Biochemist: The target is a RidA family protein from Actinomycetes: MIQSISGQTAMSKEGKHEHNGDVAAQLALSIDNIEAVLAEAGMSLSNLVRLNVYTTDVDLLFQHHGVLAGRLGAAGVSPTTTMLGVMRLAIPGQMVELEGTAVA

The starting binder is a nanobody, numbered sequentially along its chain: QVQLVESGGGLVQAGASLRLSCAASGSLSSIRVLDEGWYRQAPGKQRELVAAINLLRNTINYADSVKGRFTISRDRAKNMVYLQMNSLKPEDTAVYYCNFFYQGGRDFRDSWGQGTQVTVSS

The two are predicted to dock like this:
């Protein structure tokens, strides 16, 4: 089974973007949301094969790379990854967005 | 493709020291290493950063819980990364993993070792 994962960002379950100004917290919540989408499909982070990382500040995101590395490492997965700097993301205050592909 | 092998773990008493080593091998000349680090994972916990060297900015970052006790270093010629762990506490008990974050071709990748167990008894 192949699961496409639409872009996830630091959205609360109430639909509010959280952690403006805090890329590490946005990244952590974006990963939580990836995990939640996967769980609805009966999957986990261990099923990731591809990850795309979009950010408004590549250098700052890289300083906090350990947040992503820790979560993927604990899941035992090394998806192929593209990291890109973009001028803007769609939500005011948004600094990071993750999209990907999972296979079970 | 980068292969990492950790060594130097063991069972020690609180207050002791250990030195962990991470040997990197494989296609090292064809990659650009961006970050080299040590992470740890205790049972039932997420894997957390312990110490990392950011090679682009030439900075070192430590987890607050290990500052002043642990020191990360590297030997560029031998492709080795070390973690000197002093004043060990039972709370430091975990599997310790070496990580390289690097660019090979157009992809960004993490390579992990299989880990080395550190157990600190009181």

Where is the site?

Structural biologist: It spans the target's helical residues from Phe62 to Ala74, loop residue Ser78, and strand residues Thr80, Thr81 and Met83. All structures and shifts in binding here come from computation, not measurement. The starting nanobody cannot be placed reliably on the target.

Biochemist: The first trial changes the binder's leucine 34 to serine in CDR1 and phenylalanine 101 to glutamate in CDR3. What happens?

Structural biologist: Neither original residue has a known partner. Predicted affinity is lower, and the placement stays uncertain. Losing two hydrophobic side chains may be the cost.

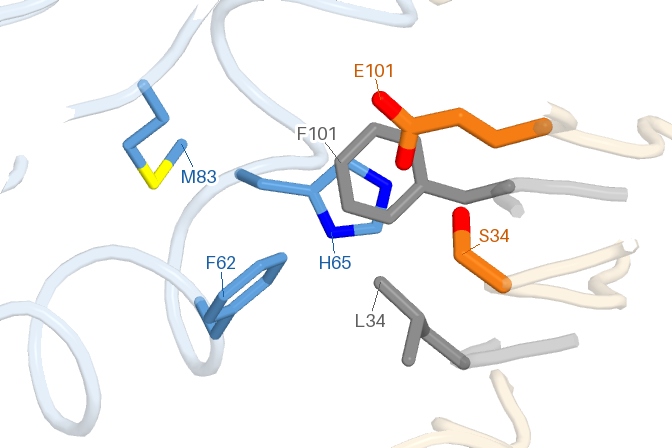
Leucine 34 to serine and phenylalanine 101 to glutamate near the target's Phe62, His65 and Met83, with old side chains gray, new ones orange and target residues blue. In every panel, a dashed line is a polar contact in that particular model; some don't hold up in repeat predictions, and the text doesn't count them.

Biochemist: And phenylalanine 101 to lysine with arginine 109 to lysine, both in CDR3?

Structural biologist: Again there are no established contacts to start from. Computed binding goes down, with no reliable pose to explain why. The starting design remains the current lead.

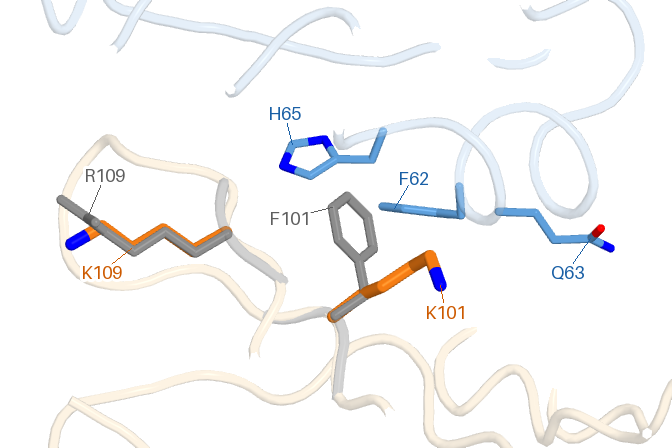
Phenylalanine 101 to lysine and arginine 109 to lysine, with the old binder laid onto the new pose, near target Phe62, Gln63 and His65.

Biochemist: What about leucine 34 to isoleucine and aspartate 35 to glutamate, in CDR1?

Structural biologist: Neither has a defined contact beforehand. This variant is more likely to bind, by the model, and becomes the current lead. A credible pose appears, with Ile34 against the target's Phe62 and Glu35 grazing it. A branched hydrocarbon could suit that ring, though either change may be responsible.

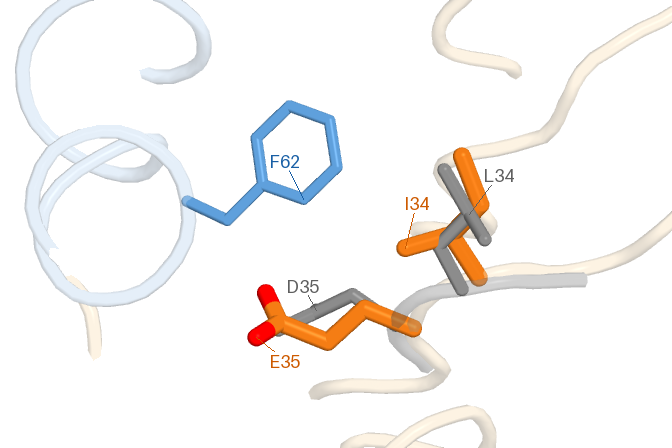
Leucine 34 to isoleucine and aspartate 35 to glutamate beside target Phe62.

Biochemist: In CDR3, how do aspartate 107 to leucine and phenylalanine 108 to tryptophan fare?

Structural biologist: Asp107 forms a salt bridge with the target's Arg50, touches Thr80 and hydrogen-bonds to Thr81's backbone. Phe108 lies against target Phe62 and Met83 and pairs backbones with Thr81. Computed binding drops sharply, and the pose becomes unreliable. Leucine cannot make aspartate's polar bonds, and tryptophan may be too bulky.

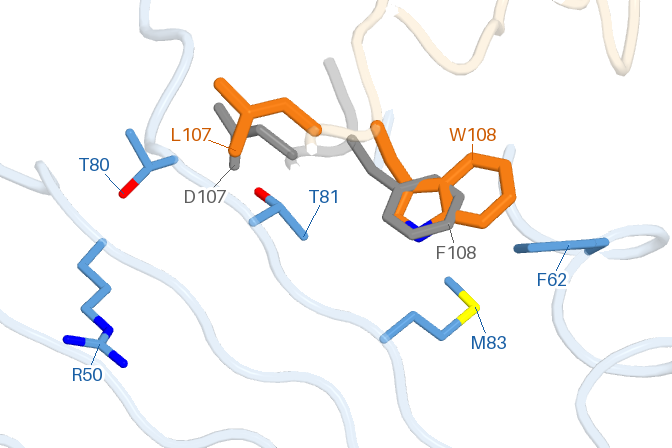
Aspartate 107 to leucine and phenylalanine 108 to tryptophan, with target Arg50, Phe62, Thr80, Thr81 and Met83.

Biochemist: Take valine 33 to isoleucine in CDR1, with arginine 57 to glycine in CDR2.

Structural biologist: Val33 has no consistent partner, while Arg57 forms a salt bridge with the target's Asp59. Predicted affinity is higher, so both changes enter the current lead. Neither new residue holds a steady contact, leaving the gain unexplained. Perhaps glycine lets CDR2 settle differently.

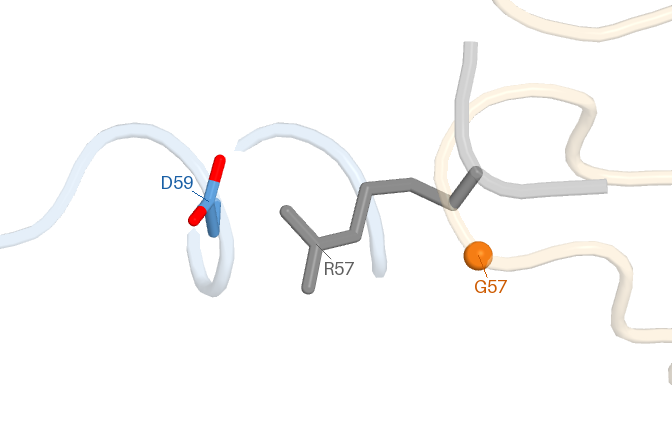
Arginine 57 to glycine beside target Asp59.

Biochemist: What follows from asparagine 54 to serine, in CDR2, and phenylalanine 101 to glutamine?

Structural biologist: Asn54 just brushes the target's Phe62, whereas Phe101 nestles among Phe62, His65 and Met83. The variant is much less likely to bind, by the model, and has no dependable placement. A polar amide probably substitutes poorly for a ring there, though serine may contribute.

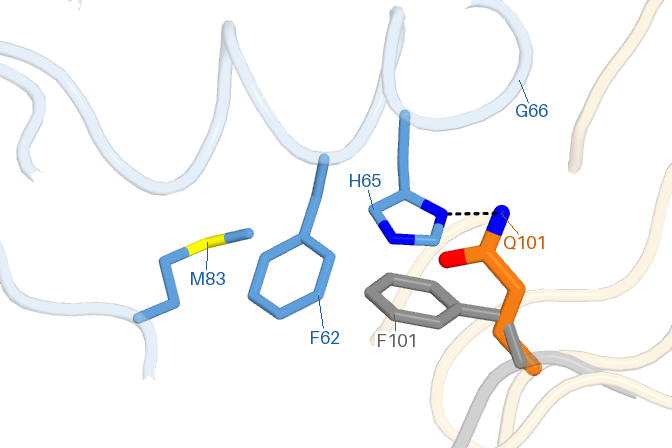
Phenylalanine 101 to glutamine among target Phe62, His65, Gly66 and Met83.

Biochemist: Suppose we pair phenylalanine 101 to isoleucine with aspartate 107 to leucine.

Structural biologist: Phe101 occupies that same patch, and in the current lead Asp107 only skims the target's Arg50, Thr80 and Thr81. Predicted affinity is far lower, with the pose in doubt. Hydrophobicity alone may not suffice at 101, but the lost charge at 107 confounds that reading.

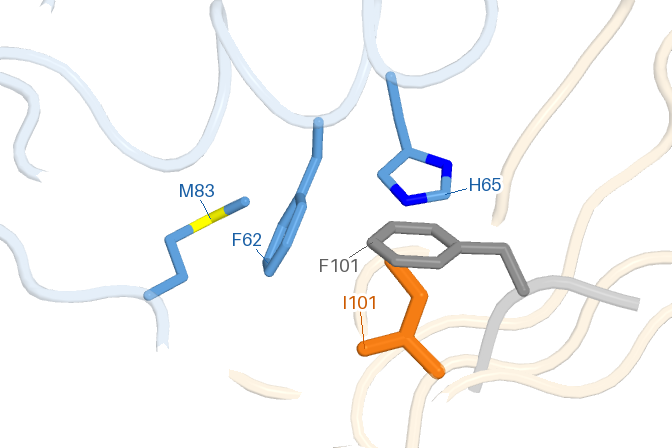
Phenylalanine 101 to isoleucine, with target Phe62, His65 and Met83.

Biochemist: And phenylalanine 101 to valine with phenylalanine 108 to tyrosine?

Structural biologist: Both original rings touch the target's Phe62 and Met83. Computed binding falls steeply, and no trustworthy pose remains. Valine may leave a gap, while tyrosine may bring a hydroxyl into nonpolar surroundings.

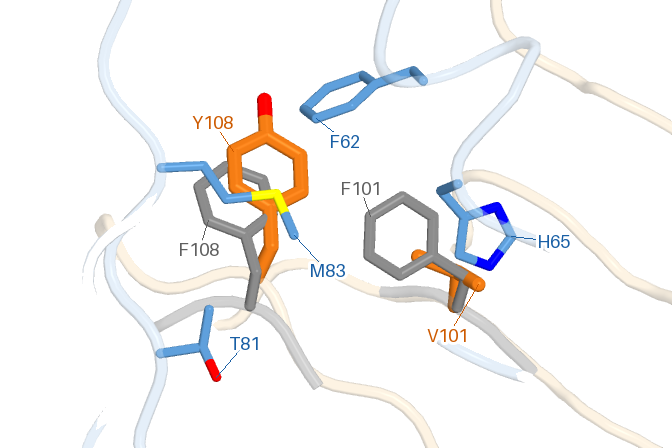
Phenylalanine 101 to valine and phenylalanine 108 to tyrosine, laid onto the earlier design's pose, with target Phe62, His65, Thr81 and Met83.

Biochemist: How about phenylalanine 101 to leucine and aspartate 107 to glutamate?

Structural biologist: These replace the ring beside target His65 and the light contact near target Thr80. By the model, binding is far less likely, and the placement is uncertain. The charge survives here, so the missing flat ring or glutamate's extra length could be at fault.

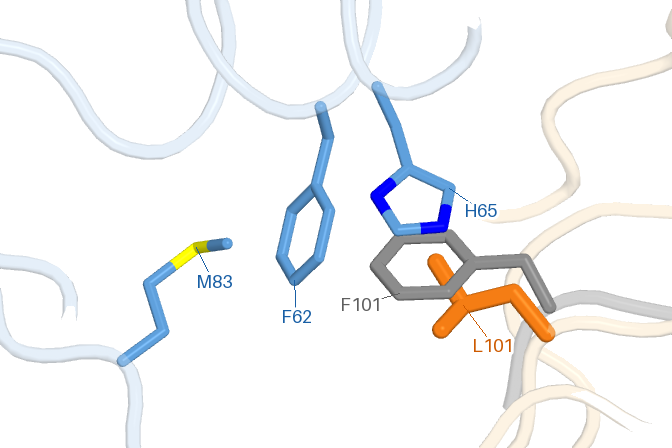
Phenylalanine 101 to leucine near target Phe62, His65 and Met83.

Biochemist: Staying in CDR3, what of arginine 106 to leucine and phenylalanine 108 to tryptophan?

Structural biologist: Arg106 grazes the target's Thr81, and Phe108 has its Phe62, Met83 and Thr81 contacts. Predicted affinity is much lower. Yet Leu106 and Trp108 keep all those contacts, so these don't explain the loss.

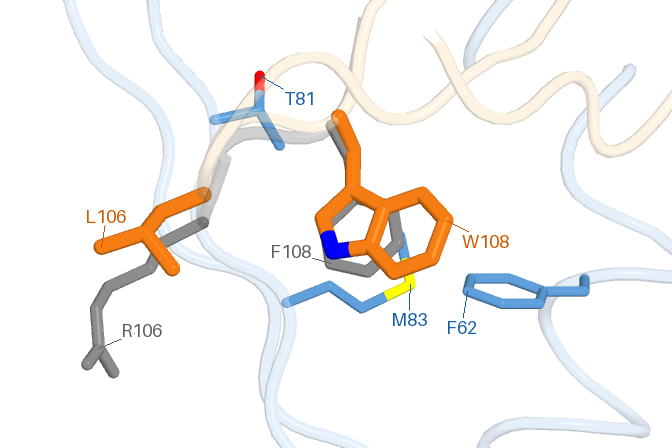
Arginine 106 to leucine and phenylalanine 108 to tryptophan beside target Phe62, Thr81 and Met83.

Biochemist: In CDR1, what do isoleucine 34 to alanine and glutamate 35 to aspartate do?

Structural biologist: Ile34 rests against the target's Phe62, and Glu35 now touches and hydrogen-bonds to His65. Computed binding goes down a long way, and the model can no longer place the binder confidently. Both replacements are shorter and may fail to reach their partners.

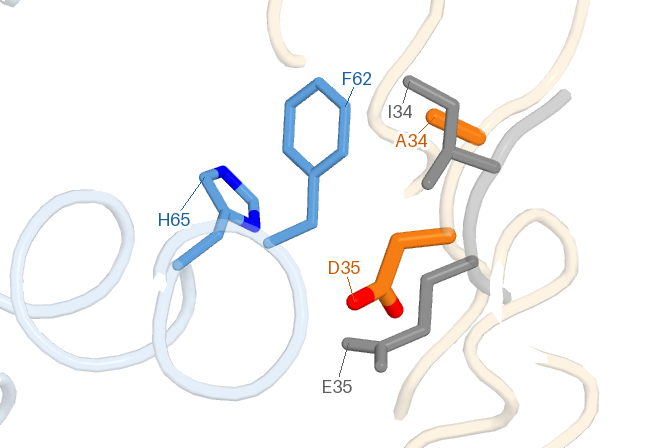
Isoleucine 34 to alanine and glutamate 35 to aspartate, with target Phe62 and His65.

Biochemist: And isoleucine 34 to leucine with glutamate 35 to serine?

Structural biologist: The same contacts with target Phe62 and His65 are involved. This variant is far less likely to bind, by the model, and its pose is unresolved. Leucine keeps the size but moves the branch, and serine lacks glutamate's reach and charge, so either could matter.

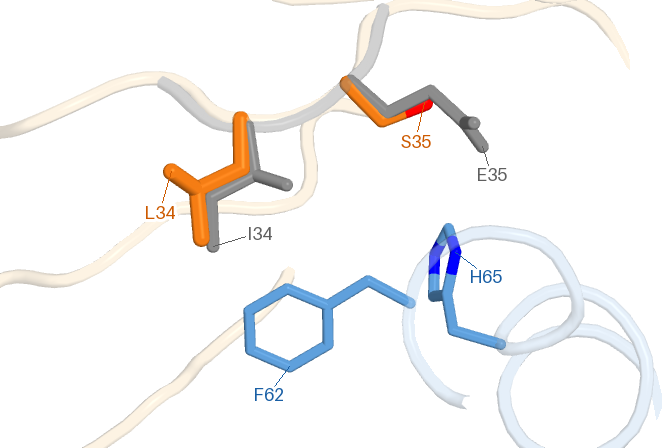
Isoleucine 34 to leucine and glutamate 35 to serine, laid onto the earlier design's pose, with target Phe62 and His65.

Biochemist: Consider phenylalanine 101 to leucine with aspartate 107 to serine.

Structural biologist: Phe101 meets the target's Phe62, His65 and Met83, while Asp107 skims Arg50, Thr80 and Thr81. Predicted affinity ends up far lower, without a reliable pose. Every replacement at 101 has accompanied a loss, suggesting that the ring matters, although none comes alone.

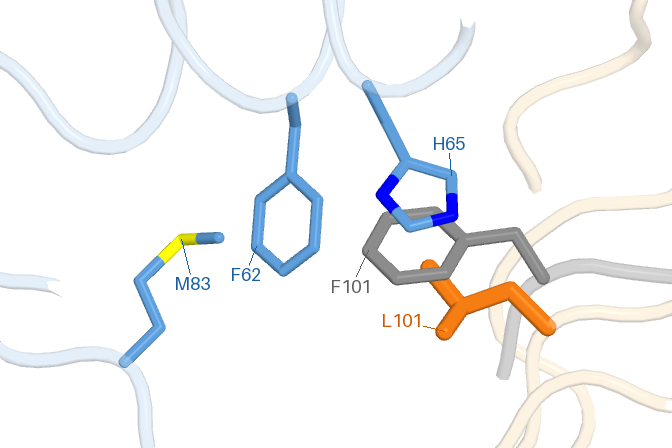
Phenylalanine 101 to leucine against target Phe62, His65 and Met83.

Biochemist: What about aspartate 107 to glutamate and aspartate 110 to threonine, both in CDR3?

Structural biologist: Asp107 has those light contacts, and Asp110 hydrogen-bonds to the target's His65. There is a large drop in computed binding, and the placement turns doubtful. Threonine may not preserve that bond, or position 107 may need a short acid.

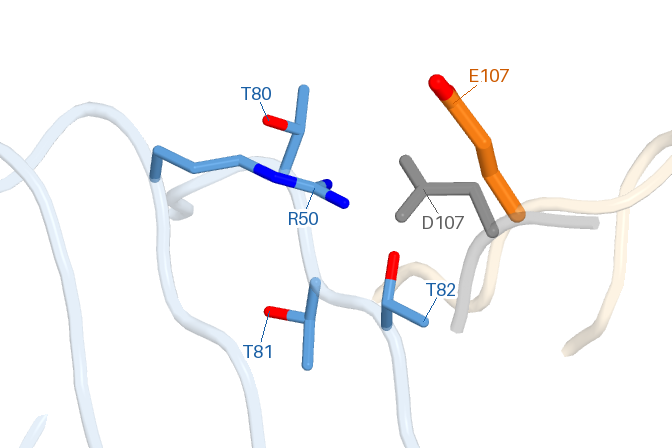
Aspartate 107 to glutamate near target Arg50, Thr80, Thr81 and Thr82.

Biochemist: And arginine 109 to lysine with aspartate 110 to tyrosine?

Structural biologist: Arg109 has no steady partner, and Asp110 has its bond to target His65. Predicted affinity is much higher, making this the current lead. Tyr110 also hydrogen-bonds to His65 and lies against the target's His65, Leu68, Ala69 and Leu72. The binder's Asn54 gains a hydrogen bond to the backbone of target Phe62. Lys109 makes no lasting contact, so tyrosine covering the nonpolar helix face is the likelier cause, though it isn't isolated.

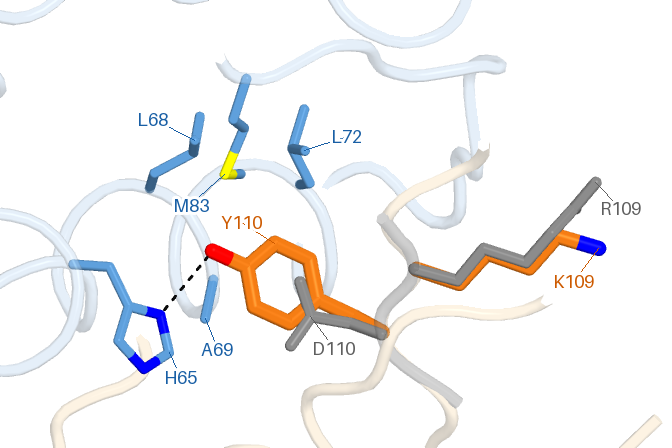
Arginine 109 to lysine and aspartate 110 to tyrosine, with target His65, Leu68, Ala69, Leu72 and Met83.

Biochemist: How do serine 30 to threonine and isoleucine 31 to valine, in CDR1, compare?

Structural biologist: Neither original residue steadily touches the target. Computed binding is essentially unchanged, and the current lead stays. The replacements make no steady contact either, which probably explains the indifference.

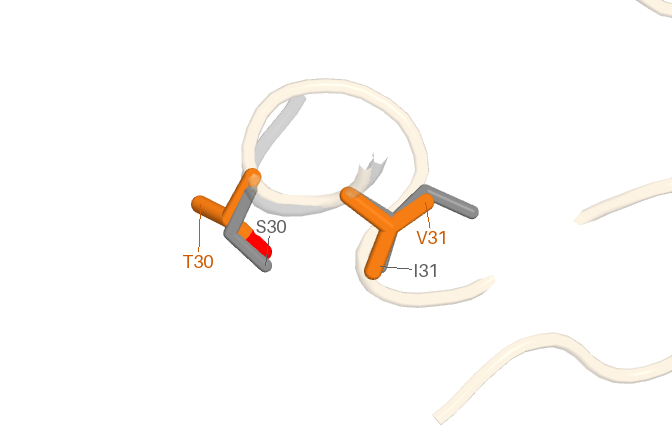
Serine 30 to threonine and isoleucine 31 to valine, with no target residue close enough to draw.

Biochemist: Which design is best overall?

Structural biologist: The one carrying Ile33, Ile34, Glu35, Gly57, Lys109 and Tyr110: QVQLVESGGGLVQAGASLRLSCAASGSLSSIRIIEEGWYRQAPGKQRELVAAINLLGNTINYADSVKGRFTISRDRAKNMVYLQMNSLKPEDTAVYYCNFFYQGGRDFKYSWGQGTQVTVSS

By the model, it is far more likely to bind than the start, though its interface is only moderately certain.

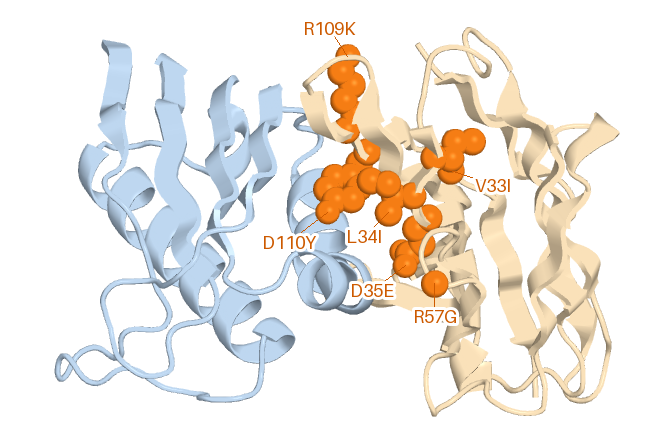
The whole final complex, with the target pale blue, the binder pale orange and side chains that differ from the start as orange spheres.

Biochemist: So what does this target want from a binder?

Structural biologist: The predictions favor hydrophobic cover for the target's Phe62 and Met83: phenylalanines at binder positions 101 and 108, with Ile34 and Leu56 also against Phe62. Target His65 takes hydrogen bonds from a long acid at 35 and a tyrosine at 110, whose ring also covers the neighboring helix face.

At the target's strand, they favor a short acid at binder position 107 and backbone pairing between Phe108 and target Thr81. The binder's Asn54 and Thr59 hydrogen-bond to target Gln63, while framework residues Tyr39, Arg47 and Trp112 line the helix from Gly66 to Ala74.

They disfavor replacing either phenylalanine or Asp107, even conservatively, and shortening the side chains at 34 and 35. Since all changes come in pairs, each single-position preference remains an inference.